Interviewer: The target is a DUF3293 domain-containing protein from Pinirhizobacter.

Target sequence: MALVNAHDTAYRRTDYRVRLPRGGHASIRVDAPLPPELSAVIGEACWAIITGWNPGSVRQSPEVNRAAQRRLLGLLKAASPSVLWPSVGVGNQLWREASLFVVGIDAWRILAIAEACGQHAIVCGKGKARPALAWL

Starting nanobody, numbered sequentially: EVQLVESGGGLVQTGDSLRLSCAASGSFSDGGLMAWFRQAPGKQRELVARVFPDGSKSYADFAKVRFTISRDTAKQTVYLQMSSLRPEDTAVYYCAVFADFRRYWGQGTQVTVSS

Predicted starting complex, target first:
């Protein structure tokens, strides 16, 4: 029997709003079908939503979070993704967290980058599979 | 579907060395992150070491000095060389693979270190 993680519910309720290049947003939710706009750019590749904010789920200053996000961006760029777009995780009405939508980086590398950023879990998938929560 | 088979466990004395092996069958497209975990009686399963597809490695603090992880990519096999074994290393050792955002586990192999 798998243990229920307290953070699991929060991840599953979060709306991950990916900013589209032509404007507007497309939403990713754990265990919900991918929106068509994102399915098209994902194709058969691996993708993930990753944040550098608040490592270990500990709230940080805006300056620390900005620096963490710049570090994450550098790590992702170095892995040569096919897509790297801004996103925001929107939880309860008072909570927002910056993130990045990335396509075309192998799953093991995404895991390594997320761990380097102190993250407990990532939202991810491959091809047409529904978005999943991968615990680190 | 990936299947994992561990071998090399057994009963040894304090100070001995052991080499664990784990062969993965099946295929995974991203090369697979391979790892060893262990679980002592009454304790939670804990990471021992990982080896990434690019050859880089990561170790738990207790393992950094005494244990070495390696892999043979052609055979899809991961090894754990354990030296200077202590009674506190007694545990079931599990092989794991993380591939395509899925985690696969072996059945485990018992390592018992007597005083």
């Amino acid at each position: 029997m798998a243990l229920v993680n307290a953070h699991d519910t929060a991840y599953r309720r979060t709306d991950y709003r990916v900013r589209l290049p032509r404007g507007g947003h497309a939403s990713i939710r754990v265990d919900a079908p991918l929106p068509p706009e994102l399915s098209a750019v994902i194709g058969e590749a691996c993708w993930a939503i990753i944040t550098g904010w608040n490592p270990g789920s500990v709230r940080q200053s805006p300056e620390v979070n900005r620096a963490a996000q710049r570090r994450l961006l550098g790590l992702l760029k170095a892995a040569s993704p096919s897509v790297l777009w801004p996103s925001v995780g929107v939880g309860n009405q008072l909570w927002r967290e910056a993130s990045l939508f990335v396509v075309g980086i192998d799953a093991w590398r995404i895991l390594a980058i997320a761990e380097a950023c102190g993250q407990h879990a990532i939202v991810c998938g491959k091809g047409k599979a529904r978005p999943a929560l991968a615990w680190l | 579907e990936v299947q994992l088979v561990e071998s090399g466990g057994g009963l040894v004395q304090t100070g001995d060395s052991l080499r664990l092996s784990c062969a993965a069958s099946g295929s995974f497209s991203d090369g697979g992150l391979m790892a060893w975990f262990r679980q002592a009686p009454g304790k939670q399963r804990e990471l021992v070491a990982r080896v990434f597809p690019d050859g880089s490695k990561s170790y738990a603090d207790f393992a950094k000095v005494r244990f070495t992880i390696s892999r043979d990519t052609a055979k899809q096999t991961v090894y754990l060389q354990m030296s200077s074994l202590r009674p506190e290393d007694t545990a079931v050792y599990y092989c794991a693979v993380f591939a395509d955002f899925r985690r696969y586990w072996g059945q485990g192999t018992q390592v018992t270190v007597s005083s």

Designer: All structures and binding outcomes here are computed predictions, not laboratory measurements.

Interviewer: In the nanobody's CDR3, Asp100 forms a salt bridge with target Lys126. True or false: p.Asp100Asn is predicted to bind less tightly than the starting sequence.

Designer: True, predicted binding is weaker, so the start remains the parent sequence. Asn100 makes no stable contact, and binder Ser29 and Asp30 lose hydrogen bonds to the target, although binder Arg103 gains one. Asparagine keeps aspartate's bulk, probably with nothing to replace the charge pairing.

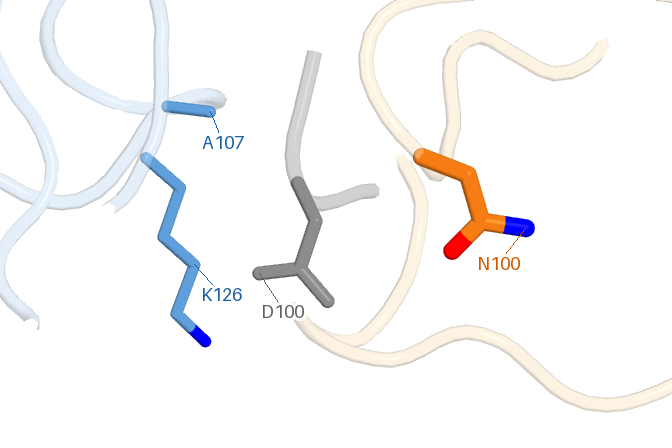
The p.Asp100Asn swap near target Ala107 and Lys126, with the old side chain gray, the new one orange and target residues blue. Here and below, any dashes link polar atoms that lie close in one sampled model; only those that persist from model to model count as bonds in the text.

Interviewer: Binder Arg50, in CDR2, forms a salt bridge with target Glu115, as Asp100 does with target Lys126. Is p.Arg50Lys + p.Asp100Arg predicted to be better, worse or the same?

Designer: Much worse, and the mutant has no reliable docked position. Lysine may not reproduce arginine's pairing, and Arg100 may repel target Lys126, but the two effects can't be separated.

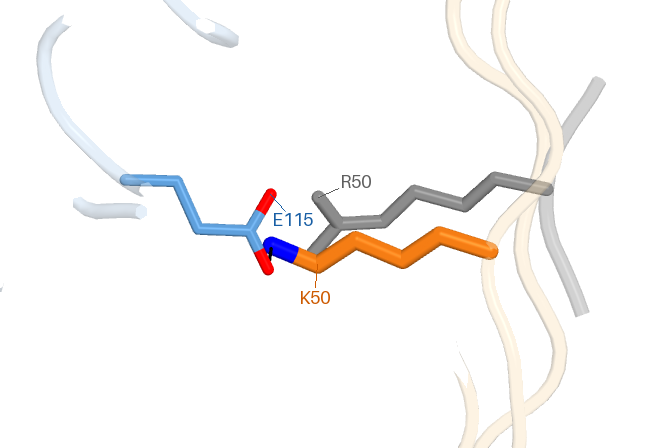
The p.Arg50Lys swap with target Glu115.

Interviewer: True or false: p.Asp100Gly, which removes the side chain paired with target Lys126, strengthens predicted binding.

Designer: True, by a large margin, and this becomes the parent sequence. Gly100 only grazes target Ala107 and Leu111. Binder Ser29 and Asp30 lose hydrogen bonds, but Arg50 now rests against target Glu115 and Leu136, and binder Ser58 hydrogen-bonds to that glutamate. Since asparagine didn't help, I infer that glycine's small size or flexibility lets the nanobody settle better.

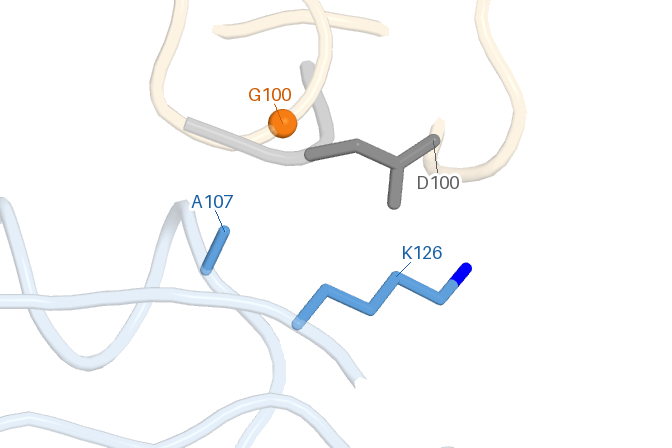
The p.Asp100Gly swap with target Ala107 and Lys126.

Interviewer: Binder Arg103, in CDR3, lies against target Trp135 and hydrogen-bonds to the backbone there and at Leu136. Is predicted binding preserved with p.Arg103Val?

Designer: No, it's greatly reduced. Val103 has no lasting contact, and the nanobody shifts. Some starting contacts return, but binder Leu33 leaves target Leu111, and Arg50 loses its packing. Valine is short and has no side-chain hydrogen-bond donor, so an anchor is probably lost.

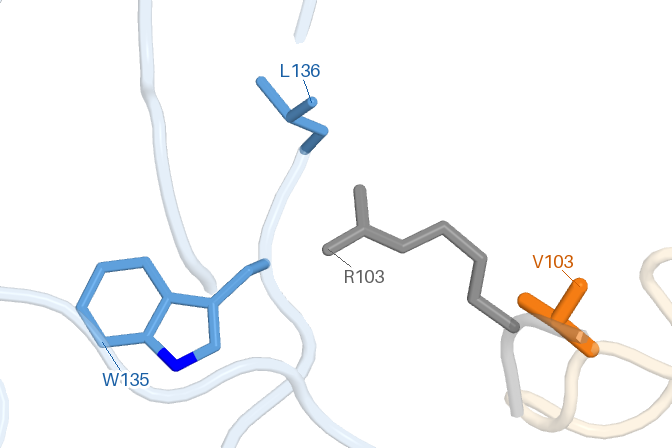
The p.Arg103Val swap with target Trp135 and Leu136.

Interviewer: Binder Asp54, in CDR2, sits against target Trp108. True or false: p.Asp54Tyr is expected to bind less tightly than the parent sequence.

Designer: True, it's predicted to be weaker. Tyr54 touches the same tryptophan, so the contacts don't explain the drop. An aromatic neighbor doesn't automatically make an aromatic swap useful.

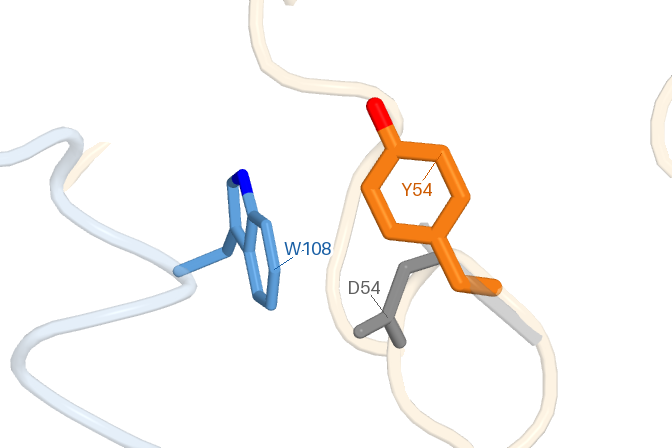
The p.Asp54Tyr swap with target Trp108.

Interviewer: Binder Arg50 pairs with target Glu115 and touches Leu136, while Phe52, also in CDR2, covers target Trp108 and Ala112. Is modelled binding better, worse or the same with p.Arg50Gly + p.Phe52Gly?

Designer: Far worse, with no dependable placement on the target. Removing both side chains presumably strips a charge pair and a nonpolar surface from the target's helix, and may loosen the binder too. Neither swap can be blamed alone.

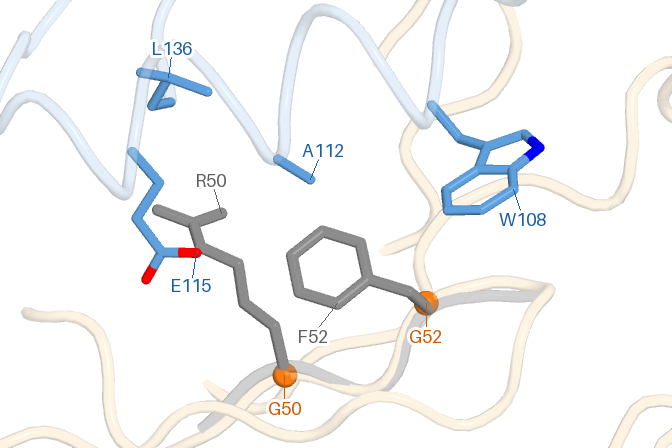
The p.Arg50Gly + p.Phe52Gly mutant laid onto the parent's pose, with target Trp108, Ala112, Glu115 and Leu136.

Interviewer: In CDR1, binder Leu33 contacts target Leu111. True or false: p.Leu33Phe strengthens predicted binding.

Designer: False, it weakens it. Phe33 reaches target Trp108 as well as Leu111, but binder Phe98 loses Leu111 and Arg50 loses target Leu136. The larger ring seems to gain its contact by crowding its neighbors.

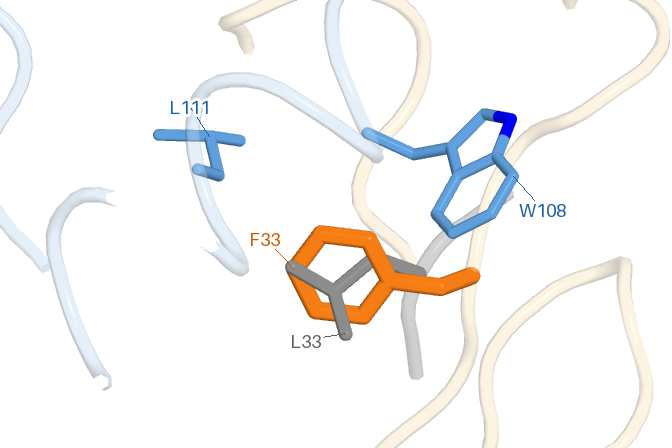
The p.Leu33Phe swap with target Trp108 and Leu111.

Interviewer: Binder Phe98, in CDR3, also leans on target Leu111. Does p.Phe98Val preserve computed binding?

Designer: No, it falls sharply. Val98 still touches that leucine, but binder Leu33 no longer does, and Arg103 loses its hydrogen bond to target Leu136. Valine may be too small to support the surrounding interface.

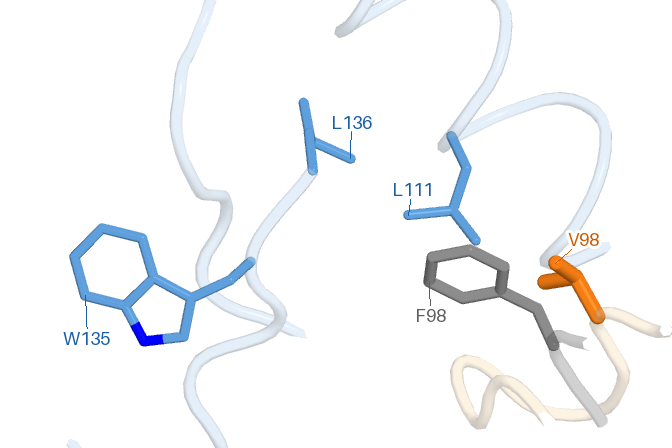
The p.Phe98Val swap with target Leu111, Trp135 and Leu136.

Interviewer: Take Arg50 by itself, with its salt bridge to target Glu115 and its contact with Leu136. True or false: p.Arg50Tyr is predicted to bind less tightly than the parent sequence.

Designer: True, far less tightly, and no trustworthy binding arrangement emerges. This single swap shows that the position matters. A rigid, neutral ring probably can't replace a long, positive side chain facing a glutamate.

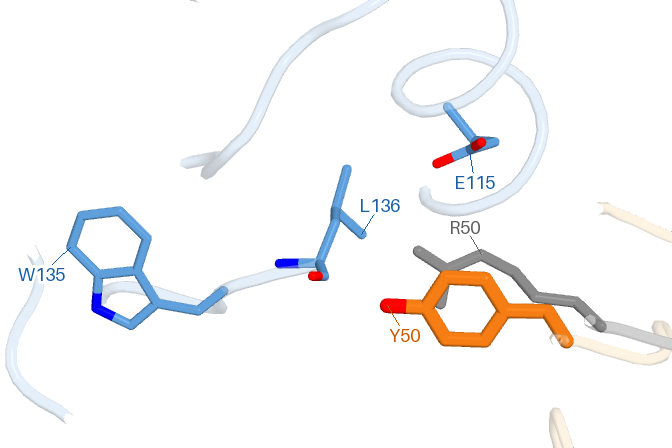
The p.Arg50Tyr swap with target Glu115, Trp135 and Leu136.

Interviewer: Back to Phe98 and its contact with target Leu111. Is p.Phe98Leu predicted to bind better, worse or the same?

Designer: Much worse. Leu98 touches target Trp108 and Leu111, but binder Leu33 moves from Leu111 to Trp108, and Arg50 loses its packing against target Glu115 and Leu136. Together with valine, this suggests that being hydrophobic isn't enough, and that a broad ring holds the arrangement together.

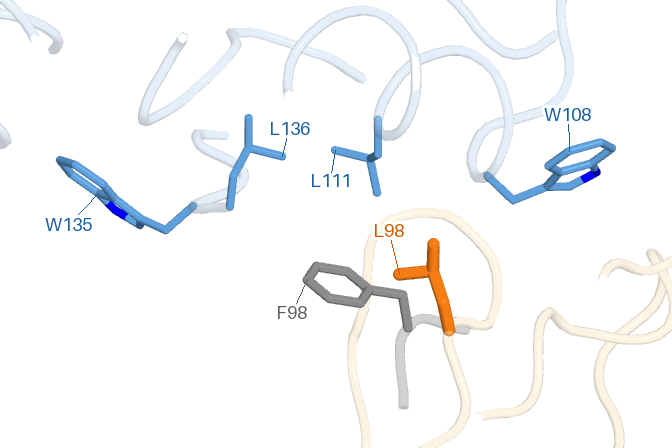
The p.Phe98Leu swap with target Trp108, Leu111, Trp135 and Leu136.

Interviewer: True or false: p.Phe98Trp, at that same contact with target Leu111, strengthens modelled binding.

Designer: True, it improves, and the swap joins Gly100 in the parent sequence. Trp98 keeps target Leu111, extends to Leu136 and hydrogen-bonds to the backbone of Trp135. The indole likely supplies the flat bulk that valine and leucine lack, plus an NH donor that phenylalanine doesn't have.

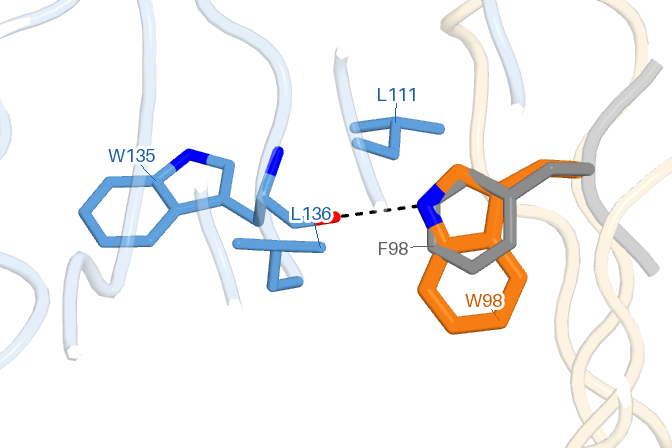
The p.Phe98Trp swap with target Leu111, Trp135 and Leu136.

Interviewer: In this parent sequence, Arg103 rests on target Trp135 and hydrogen-bonds to the backbone of Leu136. Is predicted binding preserved with p.Arg103Ala?

Designer: No, it's reduced. Ala103 makes no consistent contact with the target. As with valine, the likely cause is the loss of arginine's reach and hydrogen bonding, which appear useful even with Trp98 holding the same region.

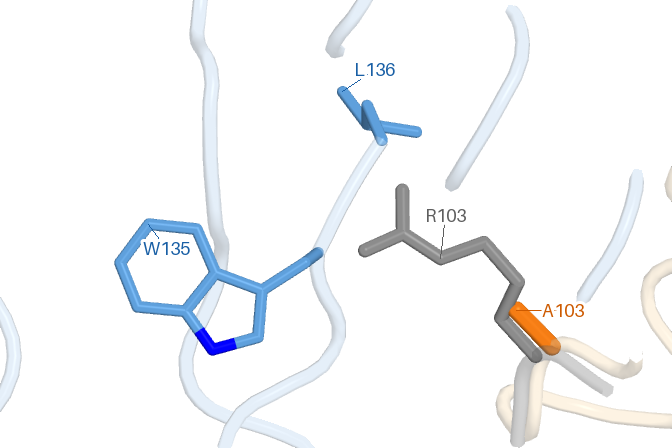
The p.Arg103Ala swap with target Trp135 and Leu136.

Interviewer: Binder Gly100 just brushes target Ala107 and Leu111. True or false: p.Gly100Phe is expected to bind less tightly than the parent sequence.

Designer: True, predicted binding declines, even though Phe100 lies against target Ala107 and Lys126. Glycine has also outperformed aspartate here, so room or backbone freedom seems to matter more than what a side chain can touch.

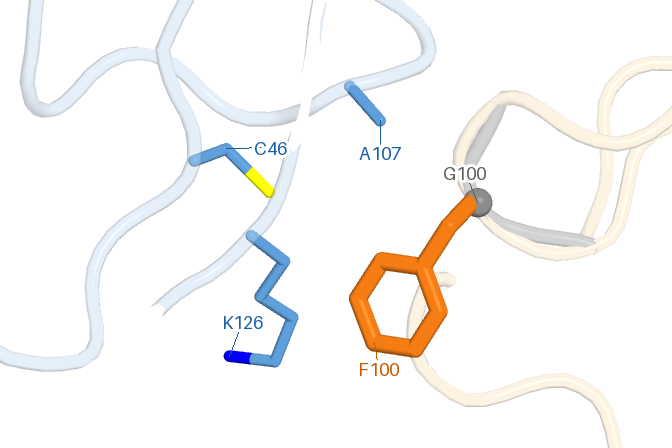
The p.Gly100Phe swap with target Cys46, Ala107 and Lys126.

Interviewer: Binder Pro53, in CDR2, contacts target Trp108. Is computed binding better, worse or the same with p.Pro53Lys?

Designer: About the same, so the parent sequence keeps proline. Lys53 still touches the tryptophan, while binder Arg50 gains a hydrogen bond to target Leu136 and Phe52 reaches target Glu115. Lysine's hydrocarbon stem may do the same job as the proline ring.

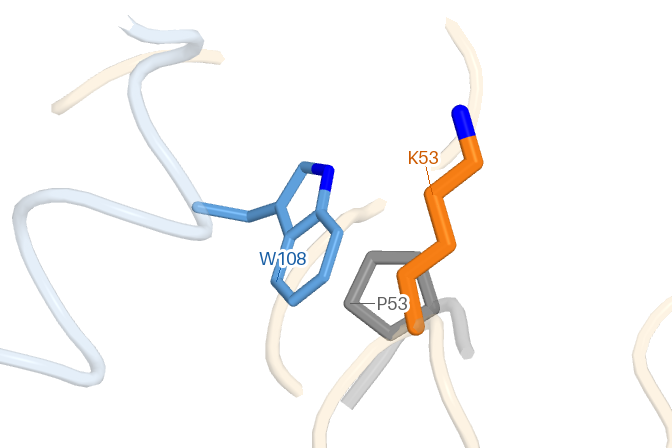
The p.Pro53Lys swap with target Trp108.

Interviewer: Binder Phe28, in CDR1, has no persistent target contact, and Phe52 sits on target Trp108 and Ala112. True or false: p.Phe28Leu + p.Phe52Tyr strengthens predicted binding.

Designer: True, and both swaps enter the parent sequence. Tyr52 keeps those contacts and adds a hydrogen bond to target Glu115, while Leu28 stays out of the interface. Binder Asp30 gains a salt bridge with target Lys126, though it also sits near the negative target Asp106. The new hydroxyl is a plausible cause, but an indirect effect of Leu28 can't be excluded.

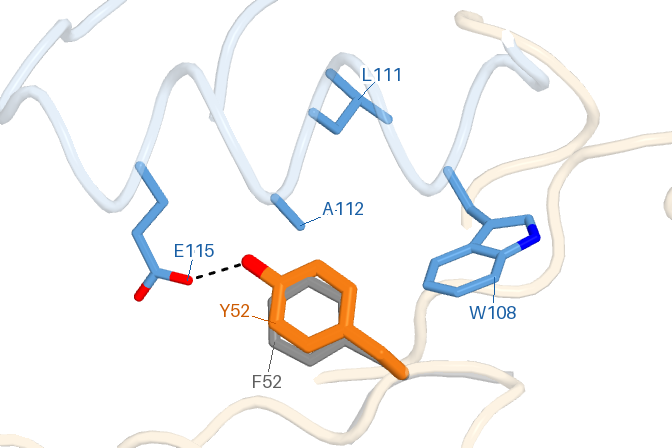
The p.Phe52Tyr swap with target Trp108, Leu111, Ala112 and Glu115.

Interviewer: Binder Tyr52 now engages target Trp108, Ala112 and Glu115, and Arg103 holds target Trp135 and Leu136. Does p.Tyr52Asp + p.Arg103Asn preserve predicted binding?

Designer: No, it drops steeply. Asp52 retains only target Trp108, and Asn103 hydrogen-bonds to the backbone of target Trp135 but loses Leu136. Binder Asp30 loses its salt bridge, and Ser58 its hydrogen bond. Shortening both side chains and putting a negative charge near target Glu115 could each contribute.

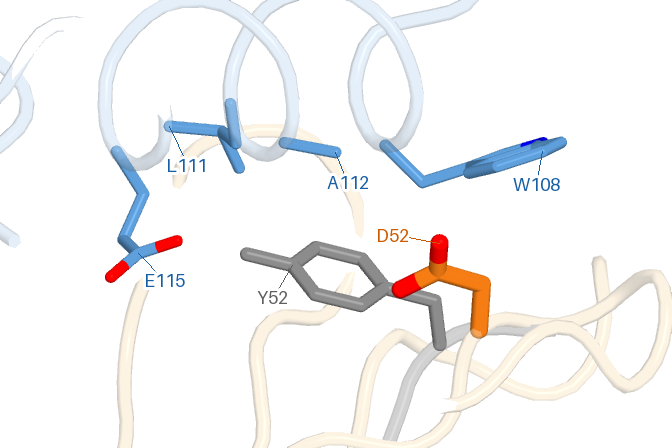
The p.Tyr52Asp swap with target Trp108, Leu111, Ala112 and Glu115.

Interviewer: Which design comes out best overall?

Designer: The one carrying p.Phe28Leu + p.Phe52Tyr + p.Phe98Trp + p.Asp100Gly. It is predicted to bind far better than the start, with a confidently modelled interface.

Its sequence: EVQLVESGGGLVQTGDSLRLSCAASGSLSDGGLMAWFRQAPGKQRELVARVYPDGSKSYADFAKVRFTISRDTAKQTVYLQMSSLRPEDTAVYYCAVWAGFRRYWGQGTQVTVSS

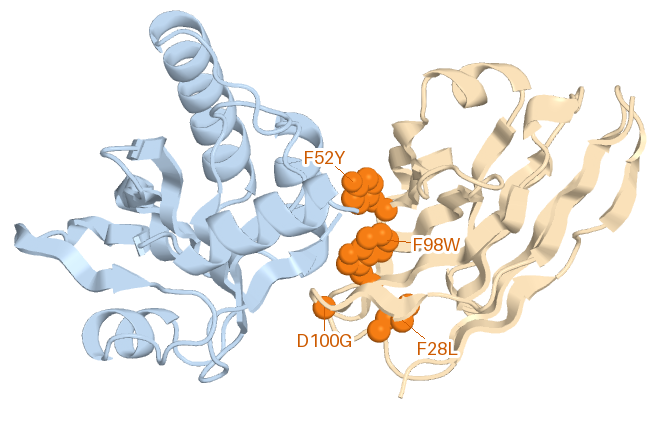
The final complex, with the target pale blue, the binder pale orange and the side chains that differ from the start as orange spheres.

Interviewer: What does this target want from a binder?

Designer: The predictions favor covering the target helix at Trp108, Leu111 and Ala112 with well-fitted nonpolar groups. That means leucine at binder position 33, a ring at 52 and a large aromatic at 98, preferably tryptophan, which also reaches the target's Trp135 backbone. Binder Phe101 nestles between that helix and the target strands, against residues including Cys46, Ile110, Ile122 and Cys124, although no mutant tests it.

Around that core, they favor a positive charge and hydrogen-bond donors for target Glu115, supplied by binder Arg50, Tyr52 and Ser58, and the long Arg103 for target Trp135 and Leu136. Glycine is preferred at binder position 100, while 53 accepts proline or lysine.

They disfavor replacing either arginine, shrinking position 98, or adding rings at 33, 54 or 100. An extra contact can come with weaker predicted binding, so judge each swap by what happens to its neighbors too.